Biochemist: What is the target, and where does the binder sit?

Structural biologist: It is an OB-fold nucleic acid binding domain-containing protein from Paracoccaceae, possibly just one domain of it. The site spans strands and loops, mixing acidic side chains with aromatic and aliphatic ones. Every structure, and every gain, loss or tie in binding, is computed rather than measured.

Biochemist: The target sequence is: MKKAILTSLSLAFPGMAFANLTIADLQPETQVTISGIVDRITDEDTFVLRDDSGEVEIYLGPNLVPVAVGSAVTVSGIVDDGLKLEIYAQSLETSEGETFTFQHDYN

The starting binder, a nanobody numbered sequentially along its chain, is: QVQLVESGGGLVQAGGSLRLSCTASGYSIRYFRMAWYRQAPGKERELVAAISRLGDTKYADSVKGRFTISRDNTKNTVSLQMDSLKPEDTAVYYCNARIYDVENFTPLDFWGQGTQVTVSS

Backbone model:
């Protein structure tokens, strides 16, 4: 009669498992997917992504920034090991559904 | 491939200074996080100083205030200025270049062959 209550306890955490990662949550040398607004372009291959928690540099390797300041984007990549973190982007998706992928081949 | 060659090592008295230089060829270092590591006999290789693509630096506690890492992307060099040297700084010093393989989500490291620094007491 009371055993069904144990099943509802496992459901109490679904929101935590599905919470979006914020820039403040970034950890060095982790694979991440993060969303925000392009705040500024700092170099031909680098821009700053901002969310409500902070900002982070997005490095595209030897590839041009394909989006404009003000664009809403989702970036997937790996966080570096610096004091001021930077994301090495593998891909970027715009709010319109356009997807860009980036090669970081330095051979 | 990027190739790294260190120079500037040698024998120096305690309290003295040395400047290590690392020259890269094959690629511009602008793409890499650069670092100096050291290894003393019987010890593990340890990070001494690192400098990011964007110029942010970090240092081992044992060298803070005495060592300064810098990079010159136009000369394709990274340097380590070592002041107030102590006998415990005696080690082989290695230049390191690191990038991230975004497809496999792993770091890729490139190493020089090392340069000996010996600090006499």
């Amino acid at each position: 009669m009371k055993k069904a209550i144990l099943t509802s306890l496992s459901l109490a955490f679904p929101g935590m498992a599905f919470a979006n990662l914020t820039i403040a949550d970034l950890q060095p040398e982790t694979q991440v997917t993060i969303s925000g607004i392009v705040d500024r372009i700092t170099d031909e291959d680098t821009f700053v992504l901002r969310d409500d928690s902070g900002e982070v540099e997005i490095y595209l390797g030897p590839n041009l920034v394909p989006v404009a300041v003000g664009s809403a984007v989702t970036v997937s990549g790996i966080v570096d090991d610096g004091l001021k973190l930077e994301i090495y982007a593998q891909s970027l998706e715009t709010s319109e559904g356009e997807t860009f992928t980036f090669q970081h081949d330095y051979n | 491939q990027v190739q790294l060659v260190e120079s500037g090592g040698g024998l120096v008295q305690a309290g003295g200074s040395l400047r290590l230089s690392c020259t890269a060829s094959g690629y511009s270092i602008r793409y890499f996080r650069m670092a100096w590591y050291r290894q003393a006999p019987g010890k593990e290789r340890e990070l001494v100083a690192a400098i990011s693509r964007l110029g942010d630096t970090k240092y081992a506690d044992s060298v803070k205030g005495r060592f300064t890492i810098s990079r010159d992307n136009t000369k394709n060099t990274v340097s380590l200025q070592m002041d107030s040297l102590k006998p415990e700084d005696t080690a082989v010093y290695y230049c390191n270049a690191r990038i991230y393989d975004v497809e496999n989500f792993t770091p890729l490291d490139f190493w020089g062959q090392g340069t000996q620094v010996t600090v006499s007491s």

Which better describes the R53Y variant: a stronger binder than this parent sequence, or a weaker one?

Structural biologist: A much weaker one, by prediction. The binder's Arg53, in CDR2, lies against target Tyr59 and forms a salt bridge with target Glu86. Tyrosine cannot supply that positive charge, which may be why the variant has no reliable placement.

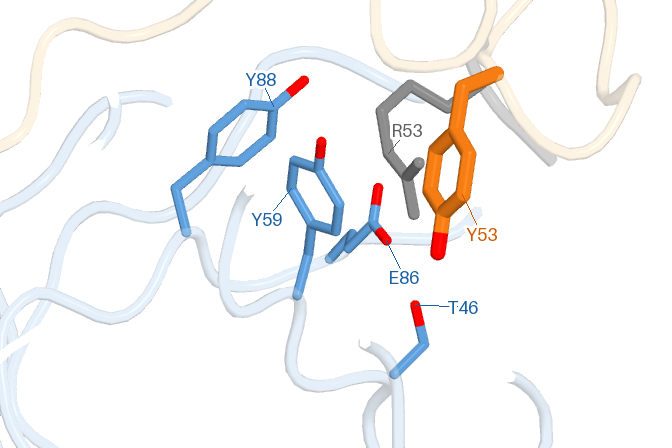
R53Y laid onto the parent's pose near target Tyr59 and Glu86, with the old side chain gray, the new one orange and target residues blue. Here and below, any dashes link polar atoms that lie close in one sampled model; a bond that most other predictions lack is treated as absent in the text.

Biochemist: Does Y31W reduce binding to the target?

Structural biologist: Yes, it is predicted to. The binder's Tyr31, in CDR1, rests against target Tyr106. With tryptophan the binding geometry is uncertain; the larger ring may be hard to accommodate.

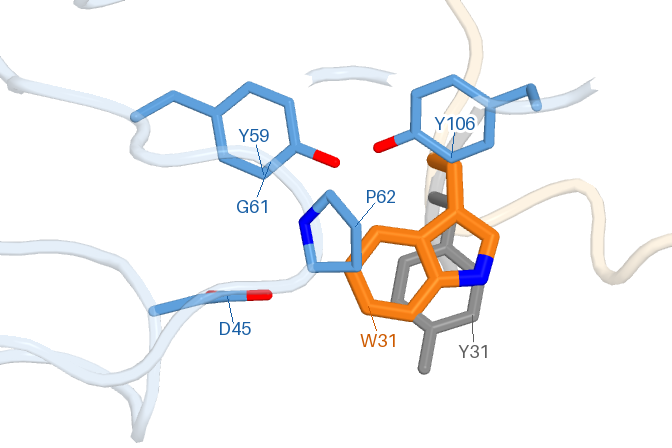
Y31W with target Asp45, Tyr59 and Tyr106.

Biochemist: Can you tell me whether R53F damages the interface?

Structural biologist: Yes, predicted binding likely suffers badly. Phenylalanine could in principle stack with target Tyr59, but it offers target Glu86 no charge, and no dependable pose emerges.

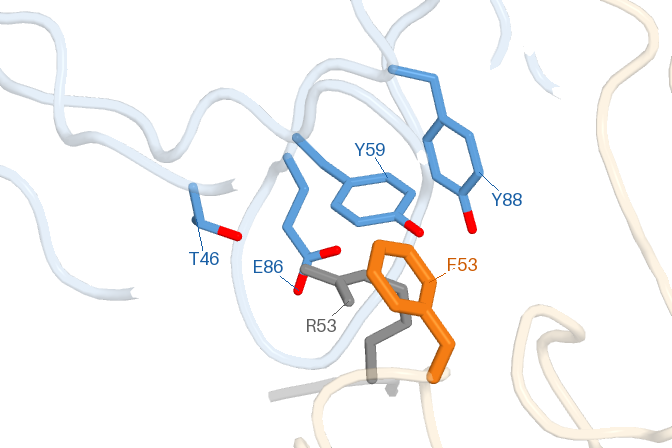
R53F with target Thr46, Tyr59, Glu86 and Tyr88.

Biochemist: With E103Q, is binding tightened or loosened?

Structural biologist: Seemingly neither, in the model. The binder's Glu103, in CDR3, only grazes target Gln90, and glutamine brushes target Gln90 and Phe102. Charge appears to matter little at this peripheral spot. The parent sequence stays.

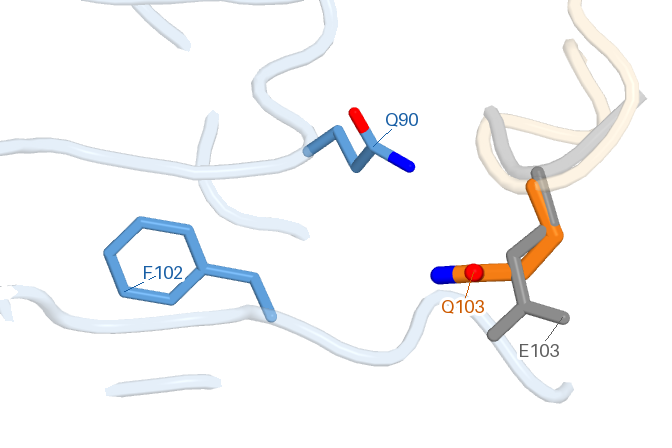
E103Q with target Gln90 and Phe102.

Biochemist: Is the R53W variant a stronger binder or a weaker one?

Structural biologist: Far weaker, as computed, with no trustworthy pose. Tryptophan has a broad face and a hydrogen-bond donor, but these apparently cannot replace arginine's ion pair with target Glu86.

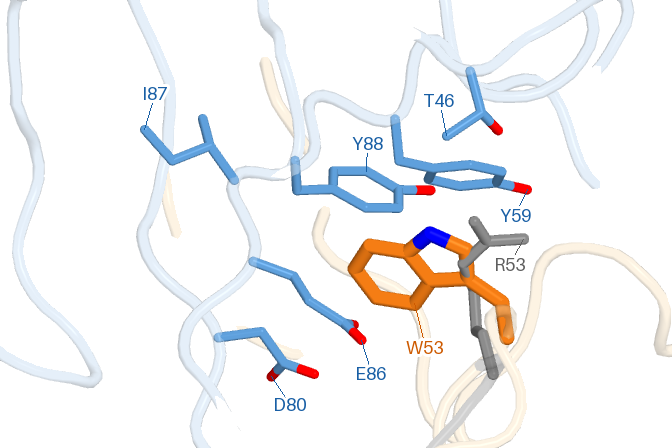
R53W with target Tyr59, Asp80, Glu86 and Tyr88.

Biochemist: Does Y31V reduce binding?

Structural biologist: No, it increases predicted binding. Valine keeps the contact with target Tyr106 and adds one with target Tyr59, while the binder's Glu103 gains a hydrogen bond to target Gln103. Given the tryptophan result, a compact side chain seems to fit better by these rings. Y31V joins the parent sequence.

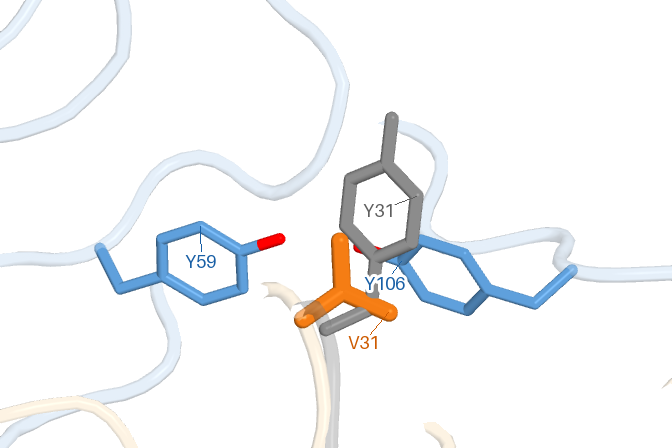
Y31V with target Tyr59 and Tyr106.

Biochemist: Could you say whether V102Y damages the interface?

Structural biologist: Yes, modelled binding likely suffers a great deal. The binder's Val102, in CDR3, nestles against target Tyr88, Gln90 and His104. The tyrosine variant cannot be placed reliably, perhaps because its ring overfills that space.

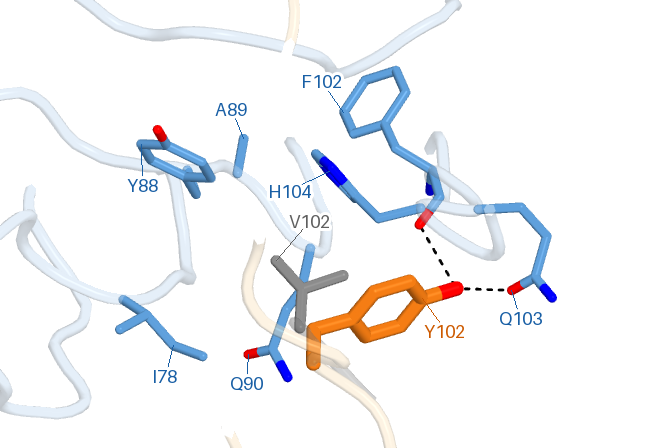
V102Y with target Ile78, Tyr88, Gln90 and His104.

Biochemist: With Y100F, is binding tightened or loosened?

Structural biologist: Tightened, by the look of the prediction. The binder's Tyr100, in CDR3, hydrogen bonds to target Glu29 and Asp81. Phenylalanine gives up those bonds, keeps its ring against target Ile78, Asp80 and Tyr88, and gains a backbone hydrogen bond to that Tyr88.

The pose also shifts. The binder's Arg30 gains a salt bridge with target Glu44, and its Arg33 and Ser52 meet target Leu83. Meanwhile binder Val31, Arg33 and Leu54 lose target Tyr106, Asp81 and Glu86, respectively. Removing the hydroxyl may allow better overall seating. Y100F is carried forward.

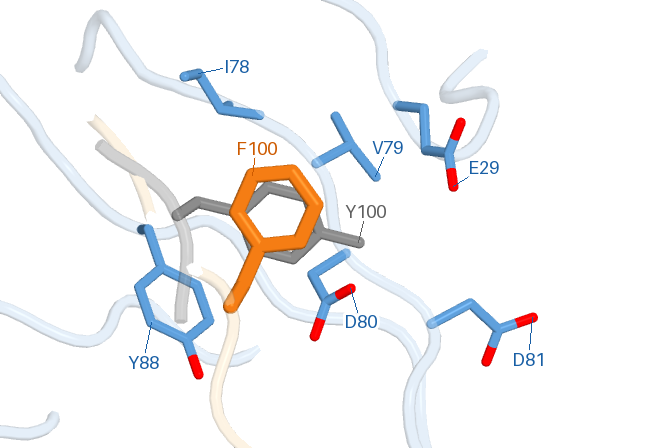
Y100F with target Glu29, Ile78, Asp80, Asp81 and Tyr88.

Biochemist: Which describes the F105Q variant better, stronger or weaker?

Structural biologist: Much weaker, the model says. The binder's Phe105, in CDR3, covers target Glu29, Thr30 and Ile78. Glutamine retains only the isoleucine contact, and binder Arg98 loses touch with target Gly82. A flexible amide seems a poor substitute for a broad nonpolar face.

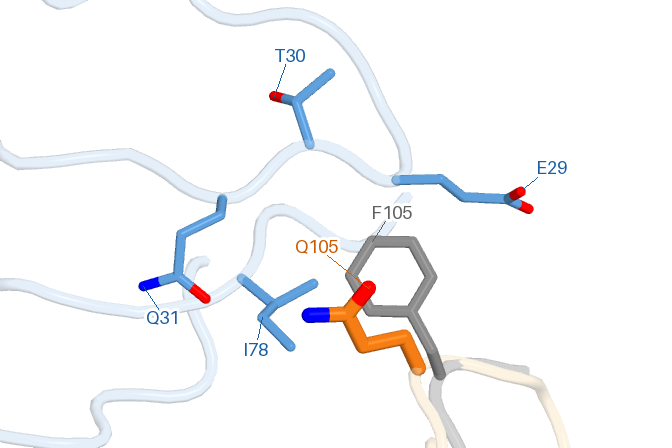
F105Q with target Glu29, Thr30, Gln31 and Ile78.

Biochemist: Does R53Y reduce binding in the current parent sequence?

Structural biologist: Yes, the predicted reduction is large. The binder's Arg53 now hydrogen bonds to target Thr46 as well as engaging target Tyr59 and Glu86. Tyrosine again leaves the pose unresolved, suggesting that arginine still matters after the shift.

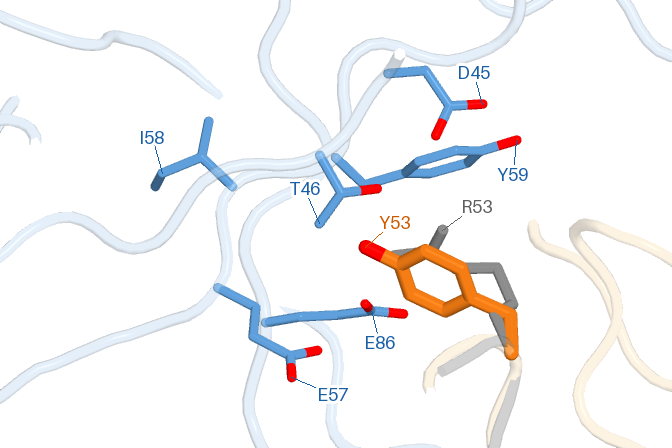
R53Y laid onto the parent's pose near target Thr46, Tyr59 and Glu86.

Biochemist: Can you tell whether V102A damages the interface?

Structural biologist: Yes, computed binding likely suffers severely, and no convincing pose remains. Alanine is probably too short to match valine's contacts with target Tyr88, Gln90 and His104. With both larger and smaller replacements losing, this spot appears selective for size.

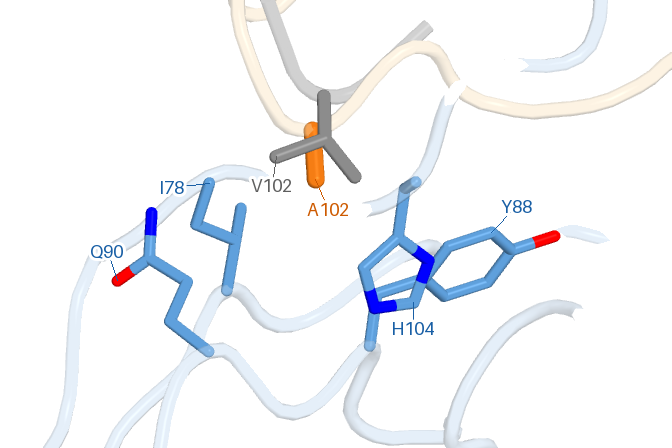
V102A with target Ile78, Tyr88, Gln90 and His104.

Biochemist: Does F32M tighten binding or loosen it?

Structural biologist: It looks greatly loosened in the prediction. Neither side chain at this CDR1 position touches the target consistently, so direct contacts don't explain it. Binder Arg30 loses salt bridges with target Asp43 and Glu44, and binder Arg33 leaves target Leu83, although binder Arg98 gains a bridge to target Glu29. The phenylalanine may support the loop's shape.

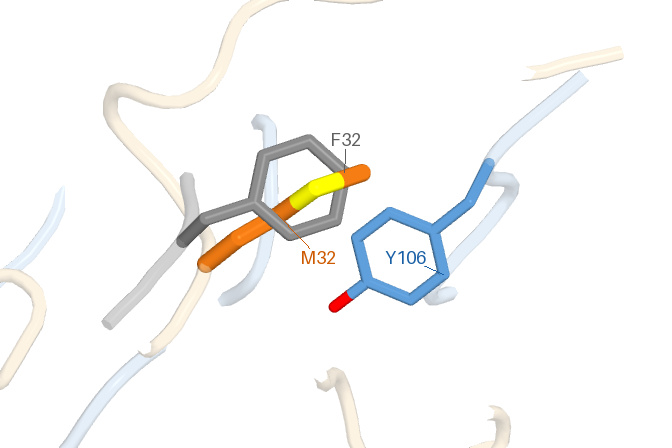
F32M with target Tyr106.

Biochemist: Is the A50I variant stronger or weaker than the parent sequence?

Structural biologist: Weaker, by prediction. At this CDR2 position, alanine and isoleucine both only skim target Leu83. Binder Arg33, Arg98 and Leu108 lose target Leu83, Gly82 and Tyr106, respectively, though binder Val31 regains that tyrosine. The extra bulk may disturb neighbors without adding useful contact itself.

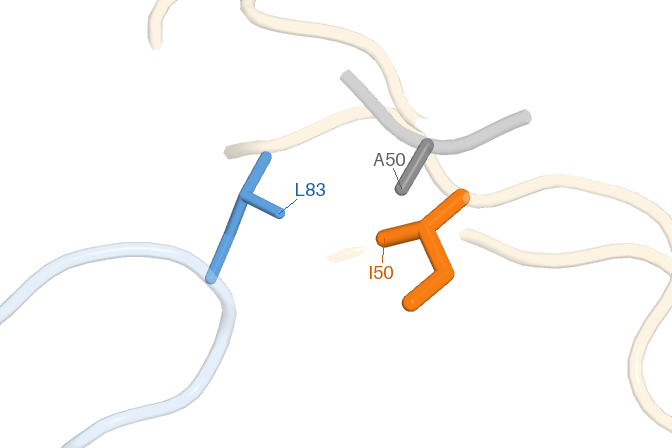
A50I with target Leu83.

Biochemist: Does F110L reduce binding?

Structural biologist: Yes, it is expected to. The binder's Phe110, in CDR3, meets target Tyr106, whereas leucine makes no lasting contact. Binder Leu108 also loses that tyrosine as binder Val31 regains it, and binder Arg30 loses its bridge to target Glu44. The ring's reach probably helps hold this edge together.

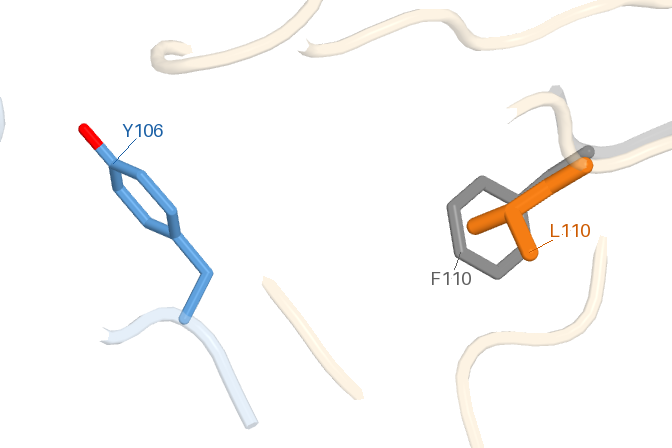
F110L with target Tyr106.

Biochemist: Would you be able to say whether R33I damages the interface?

Structural biologist: No, it likely benefits predicted binding. The binder's Arg33, in CDR1, hydrogen bonds to the backbone of target Gly82 and touches target Leu83. Isoleucine sits against both instead. Binder Leu54 gains contact with target Asp43, while binder Ser52 loses target Leu83 and binder Arg53 loses its bond to target Thr46. Arg33 has had no salt bridge since the pose shifted, so a nonpolar side chain plausibly suits this loop better. R33I joins the parent sequence.

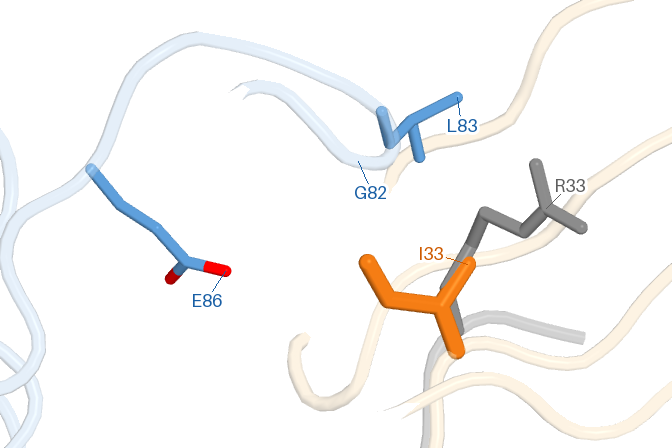
R33I with target Gly82, Leu83 and Glu86.

Biochemist: With I99M, is binding tightened or loosened?

Structural biologist: Apparently neither, as modelled. The binder's Ile99, in CDR3, leans on target Tyr88, while methionine reaches target Tyr106 instead. Trading one aromatic partner for another seems to come out even, and isoleucine stays.

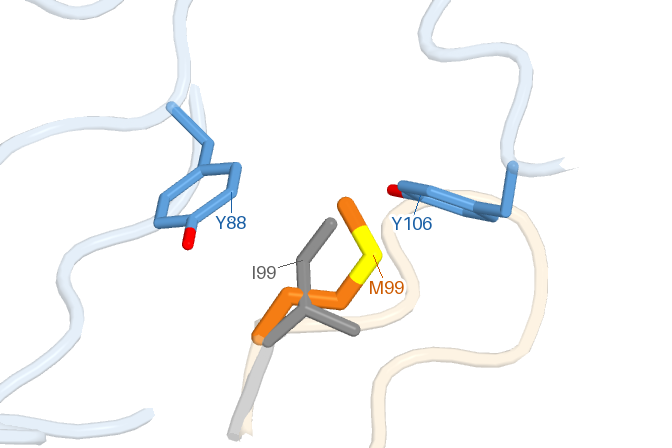
I99M with target Tyr88 and Tyr106.

Biochemist: Which better describes the R53V variant, stronger or weaker?

Structural biologist: Far weaker in the prediction, with no settled pose. Valine lacks arginine's charge for target Glu86 and probably its reach to target Tyr59. Since a small replacement loses just as the rings do, excess bulk alone is an unlikely explanation.

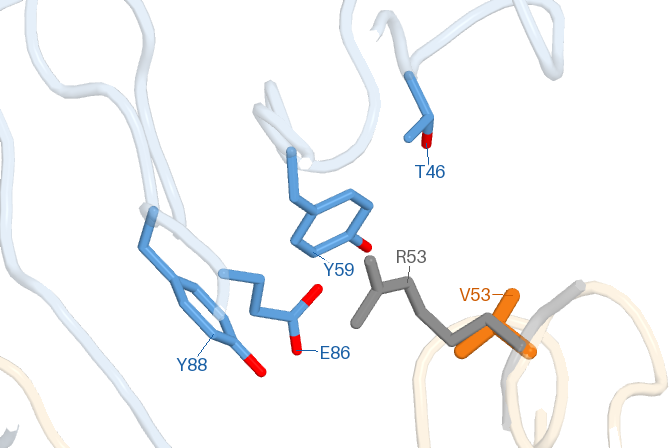
R53V laid onto the parent's pose near target Thr46, Tyr59, Glu86 and Tyr88.

Biochemist: Which design comes out best overall?

Structural biologist: The one carrying Y31V+R33I+Y100F. It is predicted to bind far better than the starting nanobody, though confidence in its modelled interface is only moderate.

Its sequence is: QVQLVESGGGLVQAGGSLRLSCTASGYSIRVFIMAWYRQAPGKERELVAAISRLGDTKYADSVKGRFTISRDNTKNTVSLQMDSLKPEDTAVYYCNARIFDVENFTPLDFWGQGTQVTVSS

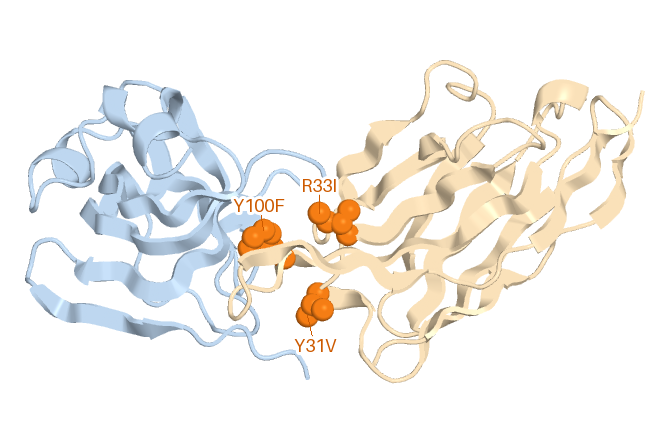
The whole final complex, with the target pale blue, the binder pale orange and the side chains that differ from the start as orange spheres.

Biochemist: So what does this target want from a binder?

Structural biologist: The predictions favor well-placed positive charges beside closely fitted nonpolar side chains. Binder Arg53, paired with target Glu86 and lying against target Tyr59, tolerates none of the uncharged replacements tried. Binder Arg30 and Arg98 also pair with acids, target Glu44 and Asp45 for the former and Asp80 for the latter, though neither is mutated here.

In the binder's CDR3, the models favor phenylalanine at 100 and 105 and a valine-sized residue at 102, together covering the patch around target Ile78 and Tyr88. In its CDR1, they prefer compact valine at 31 and nonpolar isoleucine at 33, the latter against target Gly82 and Leu83. Binder positions 99 and 103 accept the conservative swaps tried.

The predictions argue against removing the binder's charge at 53, resizing 102, putting a polar amide at 105, or adding bulk at 31 or 50. They also favor keeping binder Phe110 and Phe32, even though the latter seems to act only indirectly.